Target, biotin carboxyl carrier protein from Niveibacterium: MERTFRVTVDGQPFMVTVEEVENPGGNAQALPAGGAVSGSVGIAPPTPAQPEAAPAVGAVISHLGGTVDEVYVRVGQVVAAGERLATVEAMKMKNAILASAAGTVRSVEVAAGDTVSAGQVLLRLG

Starting design, a 63-residue minibinder: SPLFEILMKIVIKILKYLGIDPKLLQYMAYDEDMNVVIIVDGRRFRFKIKKTDIPPDKDVEEV

Folding the sequences together gives this model.
């Protein structure tokens, strides 16, 4: 279902066509009933012992592999929810990495030009 | 990036017109041709944006 709008931004008119895309694979999570294990639990996927830092709190990750285009924040910078932190370029698209909540930048793990993988931590907020 | 700022302003105006809180924006990807994909409140939207000579009669006008 497409809807078309005309808008003006900064004195420039635009025509905007918007379509909501159904997400066919995005179960919010594997059901909590995933805990209803069959009698064998030997499938707990043992993450091979990698020396990844296990910092869950405030980690900002890239959703896909690509190249860091820019990092807009520095350690100690206060950011608001929705603020642009970095851009990762993949397949001719720039992916804006946004803060999910307000916080202070605790570390920046990447720099412009770095190659990153899906799931890779880019920076941490606190 | 001036392109990101323009696109974000457009997206925010459209979200507000649709009654969607822009603070719920989770993801935005865009290209140099002003194609945009967003996720807001778990909903995915695709935007195709073009400059035009025809301004709206209002701040936002659905065609």
């Amino acid at each position: 279902m497409e809807r078309t709008f005309r808008v003006t931004v900064d004195g420039q008119p635009f025509m905007v066509t918007v379509e909501e895309v159904e997400n066919p694979g995005g179960n919010a999570q594997a059901l909590p009933a995933g805990g209803a294990v069959s009698g064998s639990v030997g499938i707990a996927p043992p993450t091979p012992a990698q020396p990844e830092a296990a910092p869950a709190v405030g980690a900002v990750i890239s959703h896909l592999g690509g190249t860091v285009d820019e990092v807009y924040v520095r350690v100690g910078q206060v950011v608001a929810a929705g603020e642009r932190l970095a851009t990762v370029e993949a397949m001719k698209m720039k992916n804006a990495i946004l803060a999910s909540a307000a916080g202070t930048v605790r570390s920046v793990e990447v720099a412009a030009g770095d190659t990153v993988s899906a799931g890779q931590v880019l920076l941490r907020l606190g | 990036s001036p392109l990101f700022e323009i696109l974000m302003k457009i997206v925010i105006k459209i979200l507000k017109y649709l009654g969607i809180d822009p603070k719920l924006l989770q993801y935005m990807a865009y290209d140099e041709d002003m194609n945009v994909v967003i996720i807001v409140d778990g909903r995915r939207f695709r935007f195709k944006i073009k400059k035009t000579d025809i301004p709206p009669d209002k701040d936002v006008e659905e065609v």

The site consists mainly of target strands within residues 3–20 and 93–99. The binder's first helix covers target Phe5, Val7, Val9 and Phe14. Its first strand pairs with target Lys94 and Ala96, its third with the stretch from Met15 to Val21, and its tail with Thr4 and Arg6.

All structures and binding effects here come from computer prediction, not laboratory measurement.

## Candidate 1

Binder Ile6 touches target Asp10 and Phe14, while Lys48 pairs its backbone with target Thr17. What happens to affinity with p.Ile6Met and p.Lys48Arg?

Result: Predicted affinity holds steady, so the starting design stays. Arg48 adds a salt bridge to target Glu2 and Met6 loses target Asp10, with no evident net benefit.

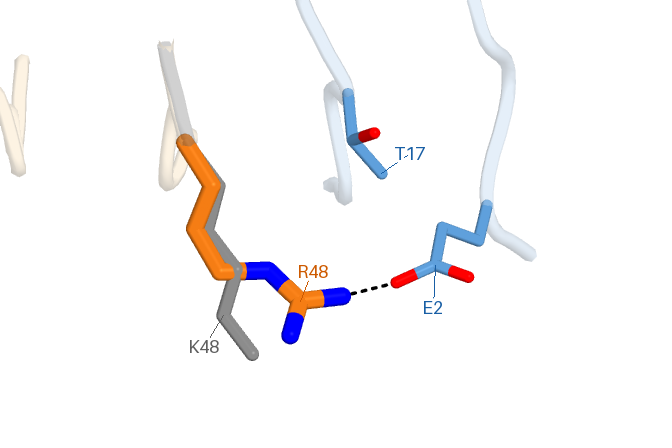
p.Lys48Arg beside target Glu2 and Thr17, with the old side chain gray, the new one orange and target residues blue. Only one of the repeated predictions is pictured each time, with dashes for its possible hydrogen bonds; some don't hold up in repeat predictions, and the text doesn't count them.

## Candidate 2

Binder Ile10 nestles among target Val7, Val9, Phe14 and Val16, while Ile54 and Glu61 meet target Arg6. Do p.Ile6Met, p.Ile10Lys, p.Ile54Phe and p.Glu61Leu cost any binding?

Result: Yes, predicted binding weakens. Lys10 loses target Phe14 and Val16, and the salt bridge from position 61 disappears. A charge in this hydrophobic patch is a plausible cause, though untested alone.

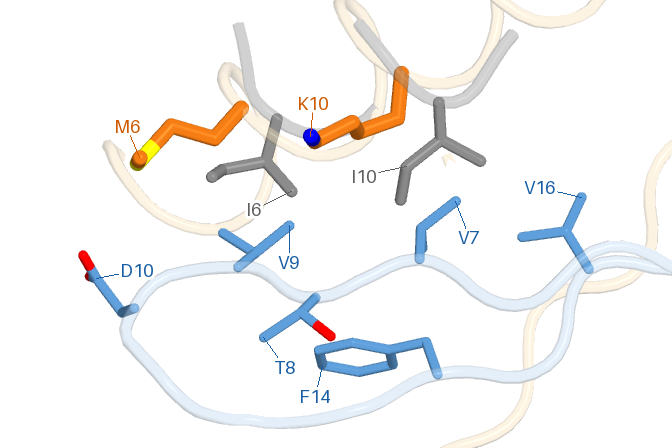
p.Ile10Lys and p.Ile6Met near target Val7, Val9, Asp10, Phe14 and Val16.

## Candidate 3

Binder Ile14 touches target Phe5 and Val7, while Arg44, Arg46 and Lys48 pair with a target strand. Would p.Ile14Leu, p.Arg44Leu, p.Arg46Trp and p.Lys48Trp tighten or loosen the grip?

Result: Neither, the prediction suggests. Leu14 also reaches target Val16, and all three strand positions keep their backbone hydrogen bonds, which may explain their tolerance.

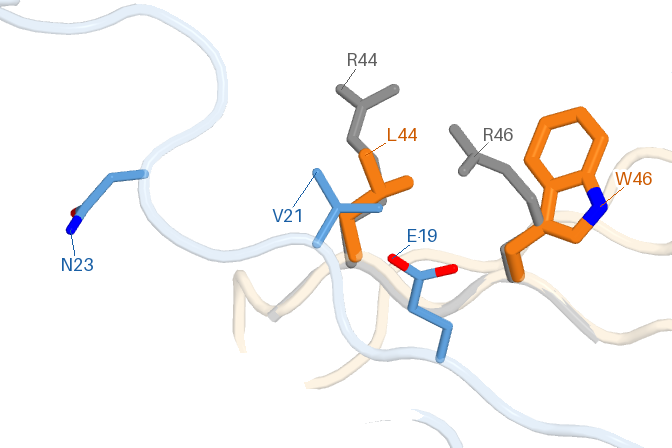
p.Arg44Leu and p.Arg46Trp opposite target Glu19, Val21 and Asn23.

## Candidate 4

Binder Val60 rests on target Phe5 and Val7, and Glu61 forms a salt bridge with target Arg6. Does the p.Val60Trp, p.Glu61Tyr variant bind more tightly than the best design so far?

Result: No, about as tightly, by prediction. Trp60 keeps only target Val7. Tyr61 packs against and hydrogen-bonds to target Arg6, perhaps compensating for the salt bridge.

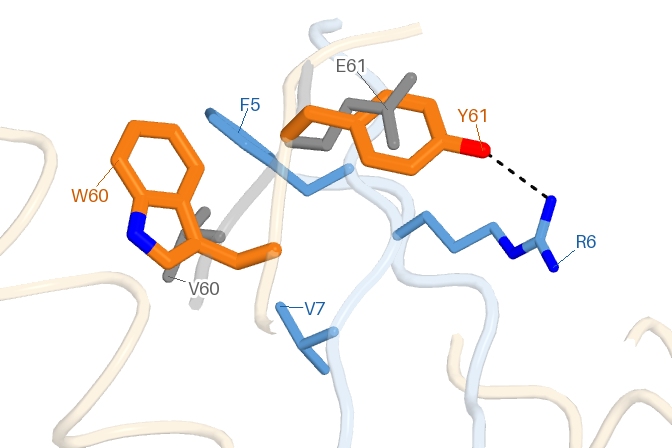
p.Glu61Tyr and p.Val60Trp near target Phe5, Arg6 and Val7.

## Candidate 5

Binder Ile14 contacts target Phe5 and Val7, and Glu61 holds target Arg6. How does affinity respond to p.Ile14Leu and p.Glu61Ile?

Result: Computed affinity stays level. Leu14 adds target Val16, while Ile61 touches target Phe5 and retains the backbone bond to Arg6. The salt bridge looks dispensable.

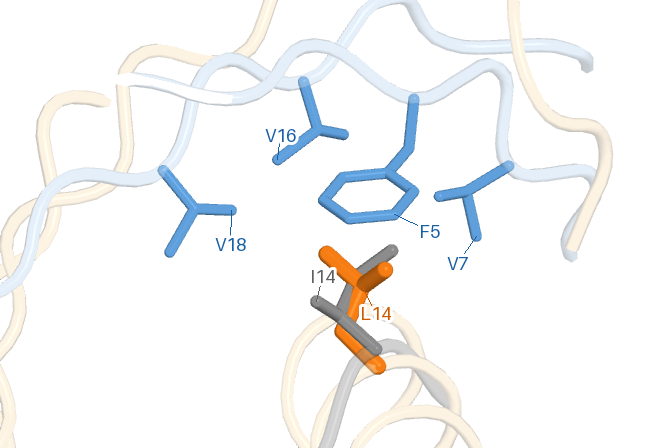
p.Ile14Leu among target Phe5, Val7, Val16 and Val18.

## Candidate 6

Binder Tyr17 leans on target Phe5, and Phe47 on target Val16 and Val18. Do p.Tyr17Trp and p.Phe47Tyr cost anything?

Result: No cost; modelled binding holds. Both new rings keep the same partners, probably because they offer similar aromatic surfaces.

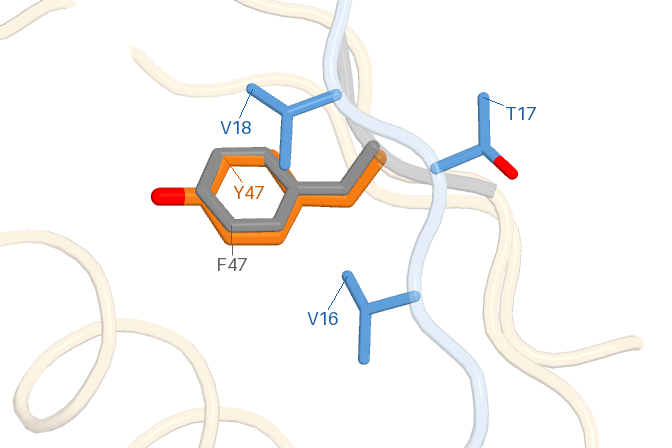
p.Phe47Tyr against target Val16, Thr17 and Val18.

## Candidate 7

Binder Ile6 touches target Asp10 and Phe14, while Gln26 only grazes target Leu98. Would p.Ile6Arg and p.Gln26Thr tighten or loosen the grip?

Result: Tighten it, by prediction, and this becomes the best design so far. Arg6 keeps target Phe14. Thr26 gains a backbone bond to target Leu98 and touches Ser100. Threonine favors strands and may extend the pairing, but either substitution could be responsible.

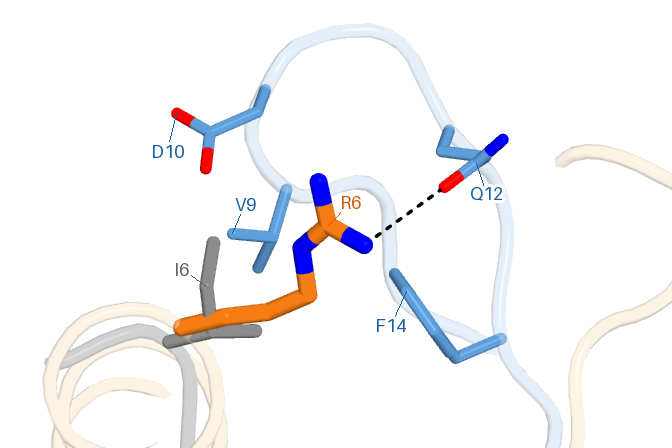
p.Ile6Arg near target Val9, Asp10, Gln12 and Phe14.

## Candidate 8

Binder Arg6 and Lys51 touch target Phe14, Lys13 hydrogen-bonds to the backbone of target Thr8, and Asp31 brushes target Lys92 and Met93. Does a variant with p.Arg6Gln, p.Lys13Arg, p.Asp31Glu and p.Lys51Asp bind more tightly?

Result: No, it is predicted to bind far less tightly. Gln6 keeps target Phe14, but Asp51 hardly reaches it, and Arg13 loses the Thr8 bond. Those losses may contribute, as may the reduced positive charge near target Asp10.

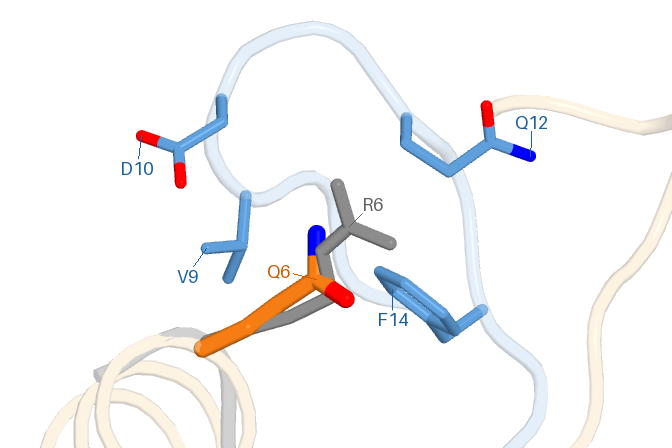
p.Arg6Gln near target Val9, Asp10, Gln12 and Phe14.

## Candidate 9

Binder Thr26 pairs with target Leu98, Ala29 touches target Asn95, and Ile54 and Glu61 meet target Arg6. What do p.Thr26Asp, p.Ala29Lys, p.Ile54Trp and p.Glu61Arg do to affinity?

Result: Predicted affinity falls. Asp26 keeps its contacts and Lys29 adds target Met93, but Trp54 scarcely touches target Arg6. Binder Arg61 may also repel that arginine.

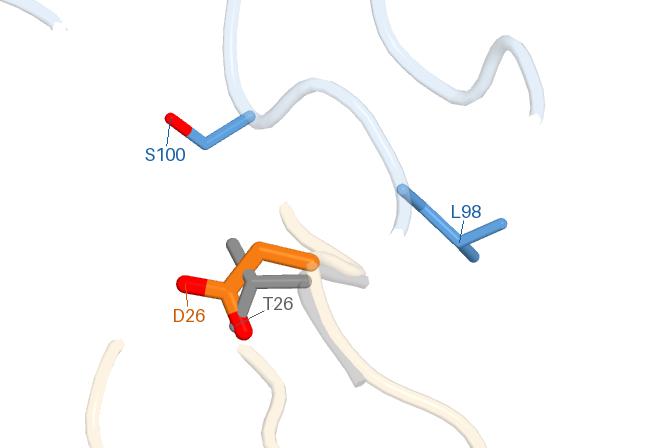
p.Thr26Asp beside target Leu98 and Ser100.

## Candidate 10

Binder Tyr30 and Arg44 both pair and pack with the target, at Lys94 and Val21 respectively. Is there a price for p.Tyr30Leu and p.Arg44Glu?

Result: Yes, some predicted binding is lost. Both backbone bonds survive, but Leu30 no longer packs against target Lys94. Glu44 may also be unwelcome near target Glu19 and Glu20.

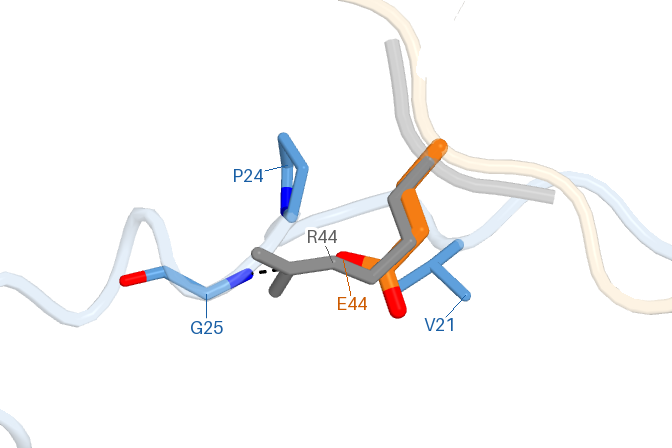
p.Arg44Glu near target Val21, Pro24 and Gly25.

## Candidate 11

Binder Phe4 touches target Arg84 and Ala96, Ala29 meets target Asn95, Asp53 skims target Pro13, and Glu62 engages target Arg3 and Phe5. Would p.Phe4Val, p.Ala29Arg, p.Asp53Glu and p.Glu62Asn tighten or loosen the grip?

Result: Loosen it greatly, in the prediction. Val4 loses target Ala96, and Asn62 loses both partners. Arg29 adds target Leu64 and Met93, yet the bond from binder Thr26 to target Leu98 breaks, suggesting that bulk disturbs the pairing.

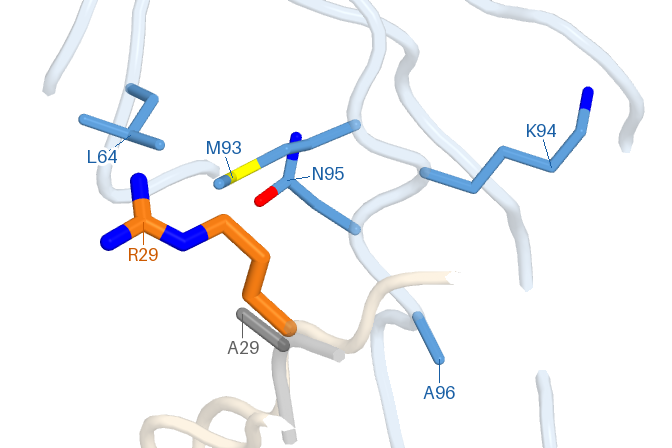
p.Ala29Arg among target Leu64, Met93, Lys94, Asn95 and Ala96.

## Candidate 12

Binder Met28 pairs with target Ala96, and Asp53 lies at the edge of target Pro13. Does the p.Met28Trp, p.Asp53Val variant bind more tightly?

Result: No, less tightly, as modelled. Trp28 packs against target Ala96, but binder Thr26 loses target Leu98 and Ser100, and binder Tyr27 loses target His63. The large ring may displace this end of the strand.

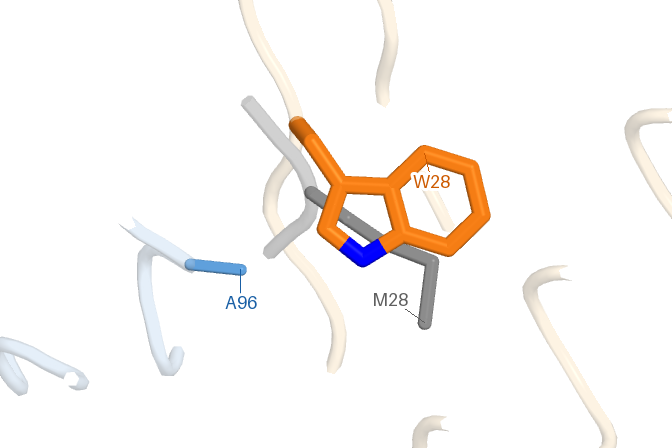
p.Met28Trp beside target Ala96.

## Candidate 13

Binder Phe4 lies against target Arg84 and Ala96. What happens to affinity with p.Phe4Tyr alone?

Result: Predicted affinity rises, giving a new best design so far. Tyr4 keeps the same partners, and distant binder Thr52 gains a hydrogen bond to target Gln12. The hydroxyl may suit the polar surroundings of target Arg84, but the contacts do not clearly explain the gain.

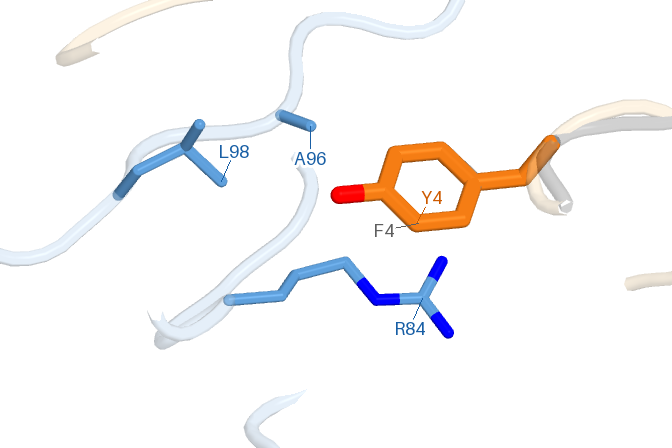
p.Phe4Tyr near target Arg84, Ala96 and Leu98.

## Candidate 14

Binder Ala29 rests its methyl group on target Asn95. Does p.Ala29Gly cost anything?

Result: Yes, a great deal of predicted binding. Gly29 makes little contact, and neighboring Tyr30 loses its backbone bond to target Lys94. Glycine probably both removes packing and makes the strand too flexible.

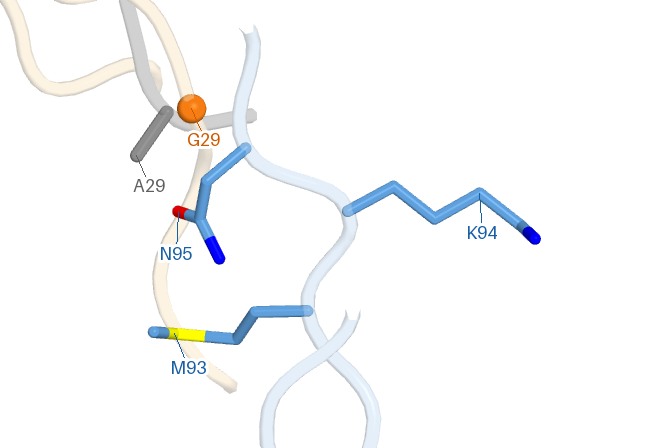
p.Ala29Gly opposite target Met93, Lys94 and Asn95.

## Candidate 15

Binder Lys48 bonds to target Thr17 through its backbone. Would p.Lys48Arg alone tighten or loosen the grip?

Result: Neither, going by the prediction, so it is not kept. Arg48 again reaches target Glu2 and packs against Thr17. Water may compete with this salt bridge, limiting its value.

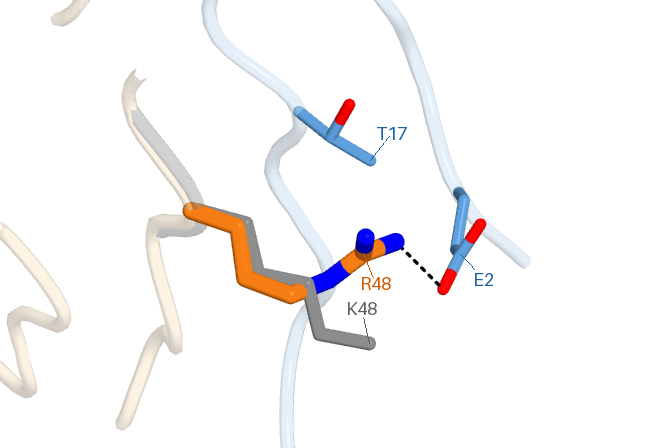
p.Lys48Arg beside target Glu2 and Thr17.

## Candidate 16

Binder Ala29 touches target Asn95, Asp31 brushes target Lys92 and Met93, Val37 has no lasting target contact, and Lys48 pairs with target Thr17. Does a variant with p.Ala29Ser, p.Asp31Asn, p.Val37Glu and p.Lys48Arg bind more tightly?

Result: Yes, it is predicted to bind more tightly and is kept. Ser29 hydrogen-bonds to target Asn95, Asn31 packs against target Met93, Arg48 bridges to target Glu2, and Glu37 stays out of contact. Since Arg48 alone changed little, the gain likely involves the other substitutions.

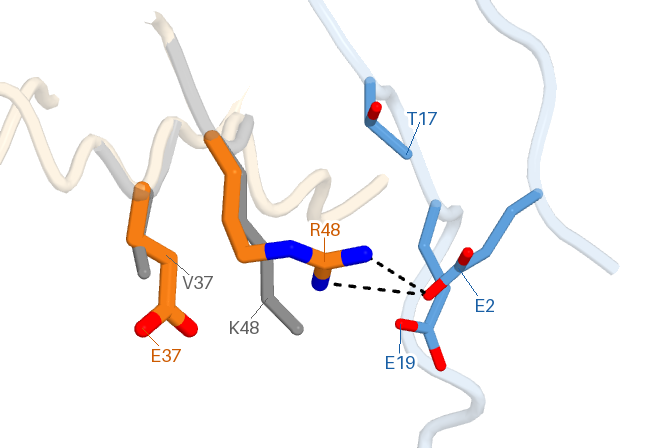
p.Lys48Arg and p.Val37Glu with target Glu2, Thr17 and Glu19.

## The final design

Candidate 16 is the best overall, with a confidently modelled interface and far stronger predicted binding than the start. It carries p.Phe4Tyr, p.Ile6Arg, p.Gln26Thr, p.Ala29Ser, p.Asp31Asn, p.Val37Glu and p.Lys48Arg.

Final sequence: SPLYERLMKIVIKILKYLGIDPKLLTYMSYNEDMNVEIIVDGRRFRFRIKKTDIPPDKDVEEV

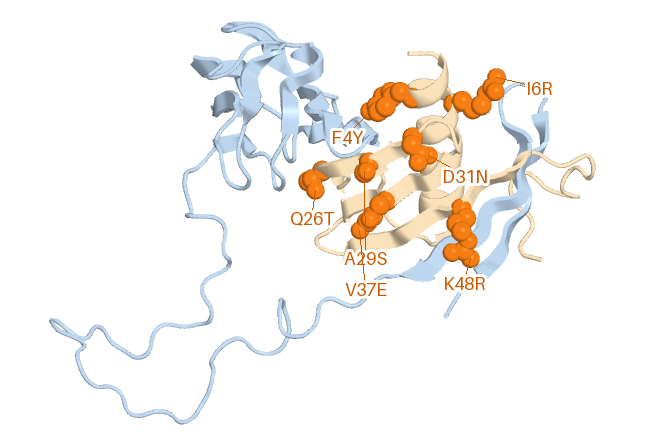
The final complex, with the target pale blue, the binder pale orange and side chains that differ from the start as orange spheres.

## What this target wants

The predictions favor a binder that pairs with the target's strand edges, through binder positions 26–30, 44–52 and 61–63. They favor hydrophobic side chains at binder positions 10, 14, 17, 47 and 49, covering target Phe5, Val9, Phe14, Val16 and Val18.

Tyrosine is preferred at binder position 4, the only gain traced to a single substitution. Position 29 appears to need a small side chain, alanine or serine, against target Asn95. Arg6 with Thr26 is favored as a pair, and binder Lys13, Tyr30, Lys51 and Glu62 seem worth keeping. Position 48 tolerates several large side chains.

The clearest thing to avoid is glycine at binder position 29. Evidence from combined substitutions also argues against long basic side chains there, lysine at 10, tryptophan at 28, large rings at 54 and arginine at 61. Extra contacts, even salt bridges, do not reliably improve predicted binding.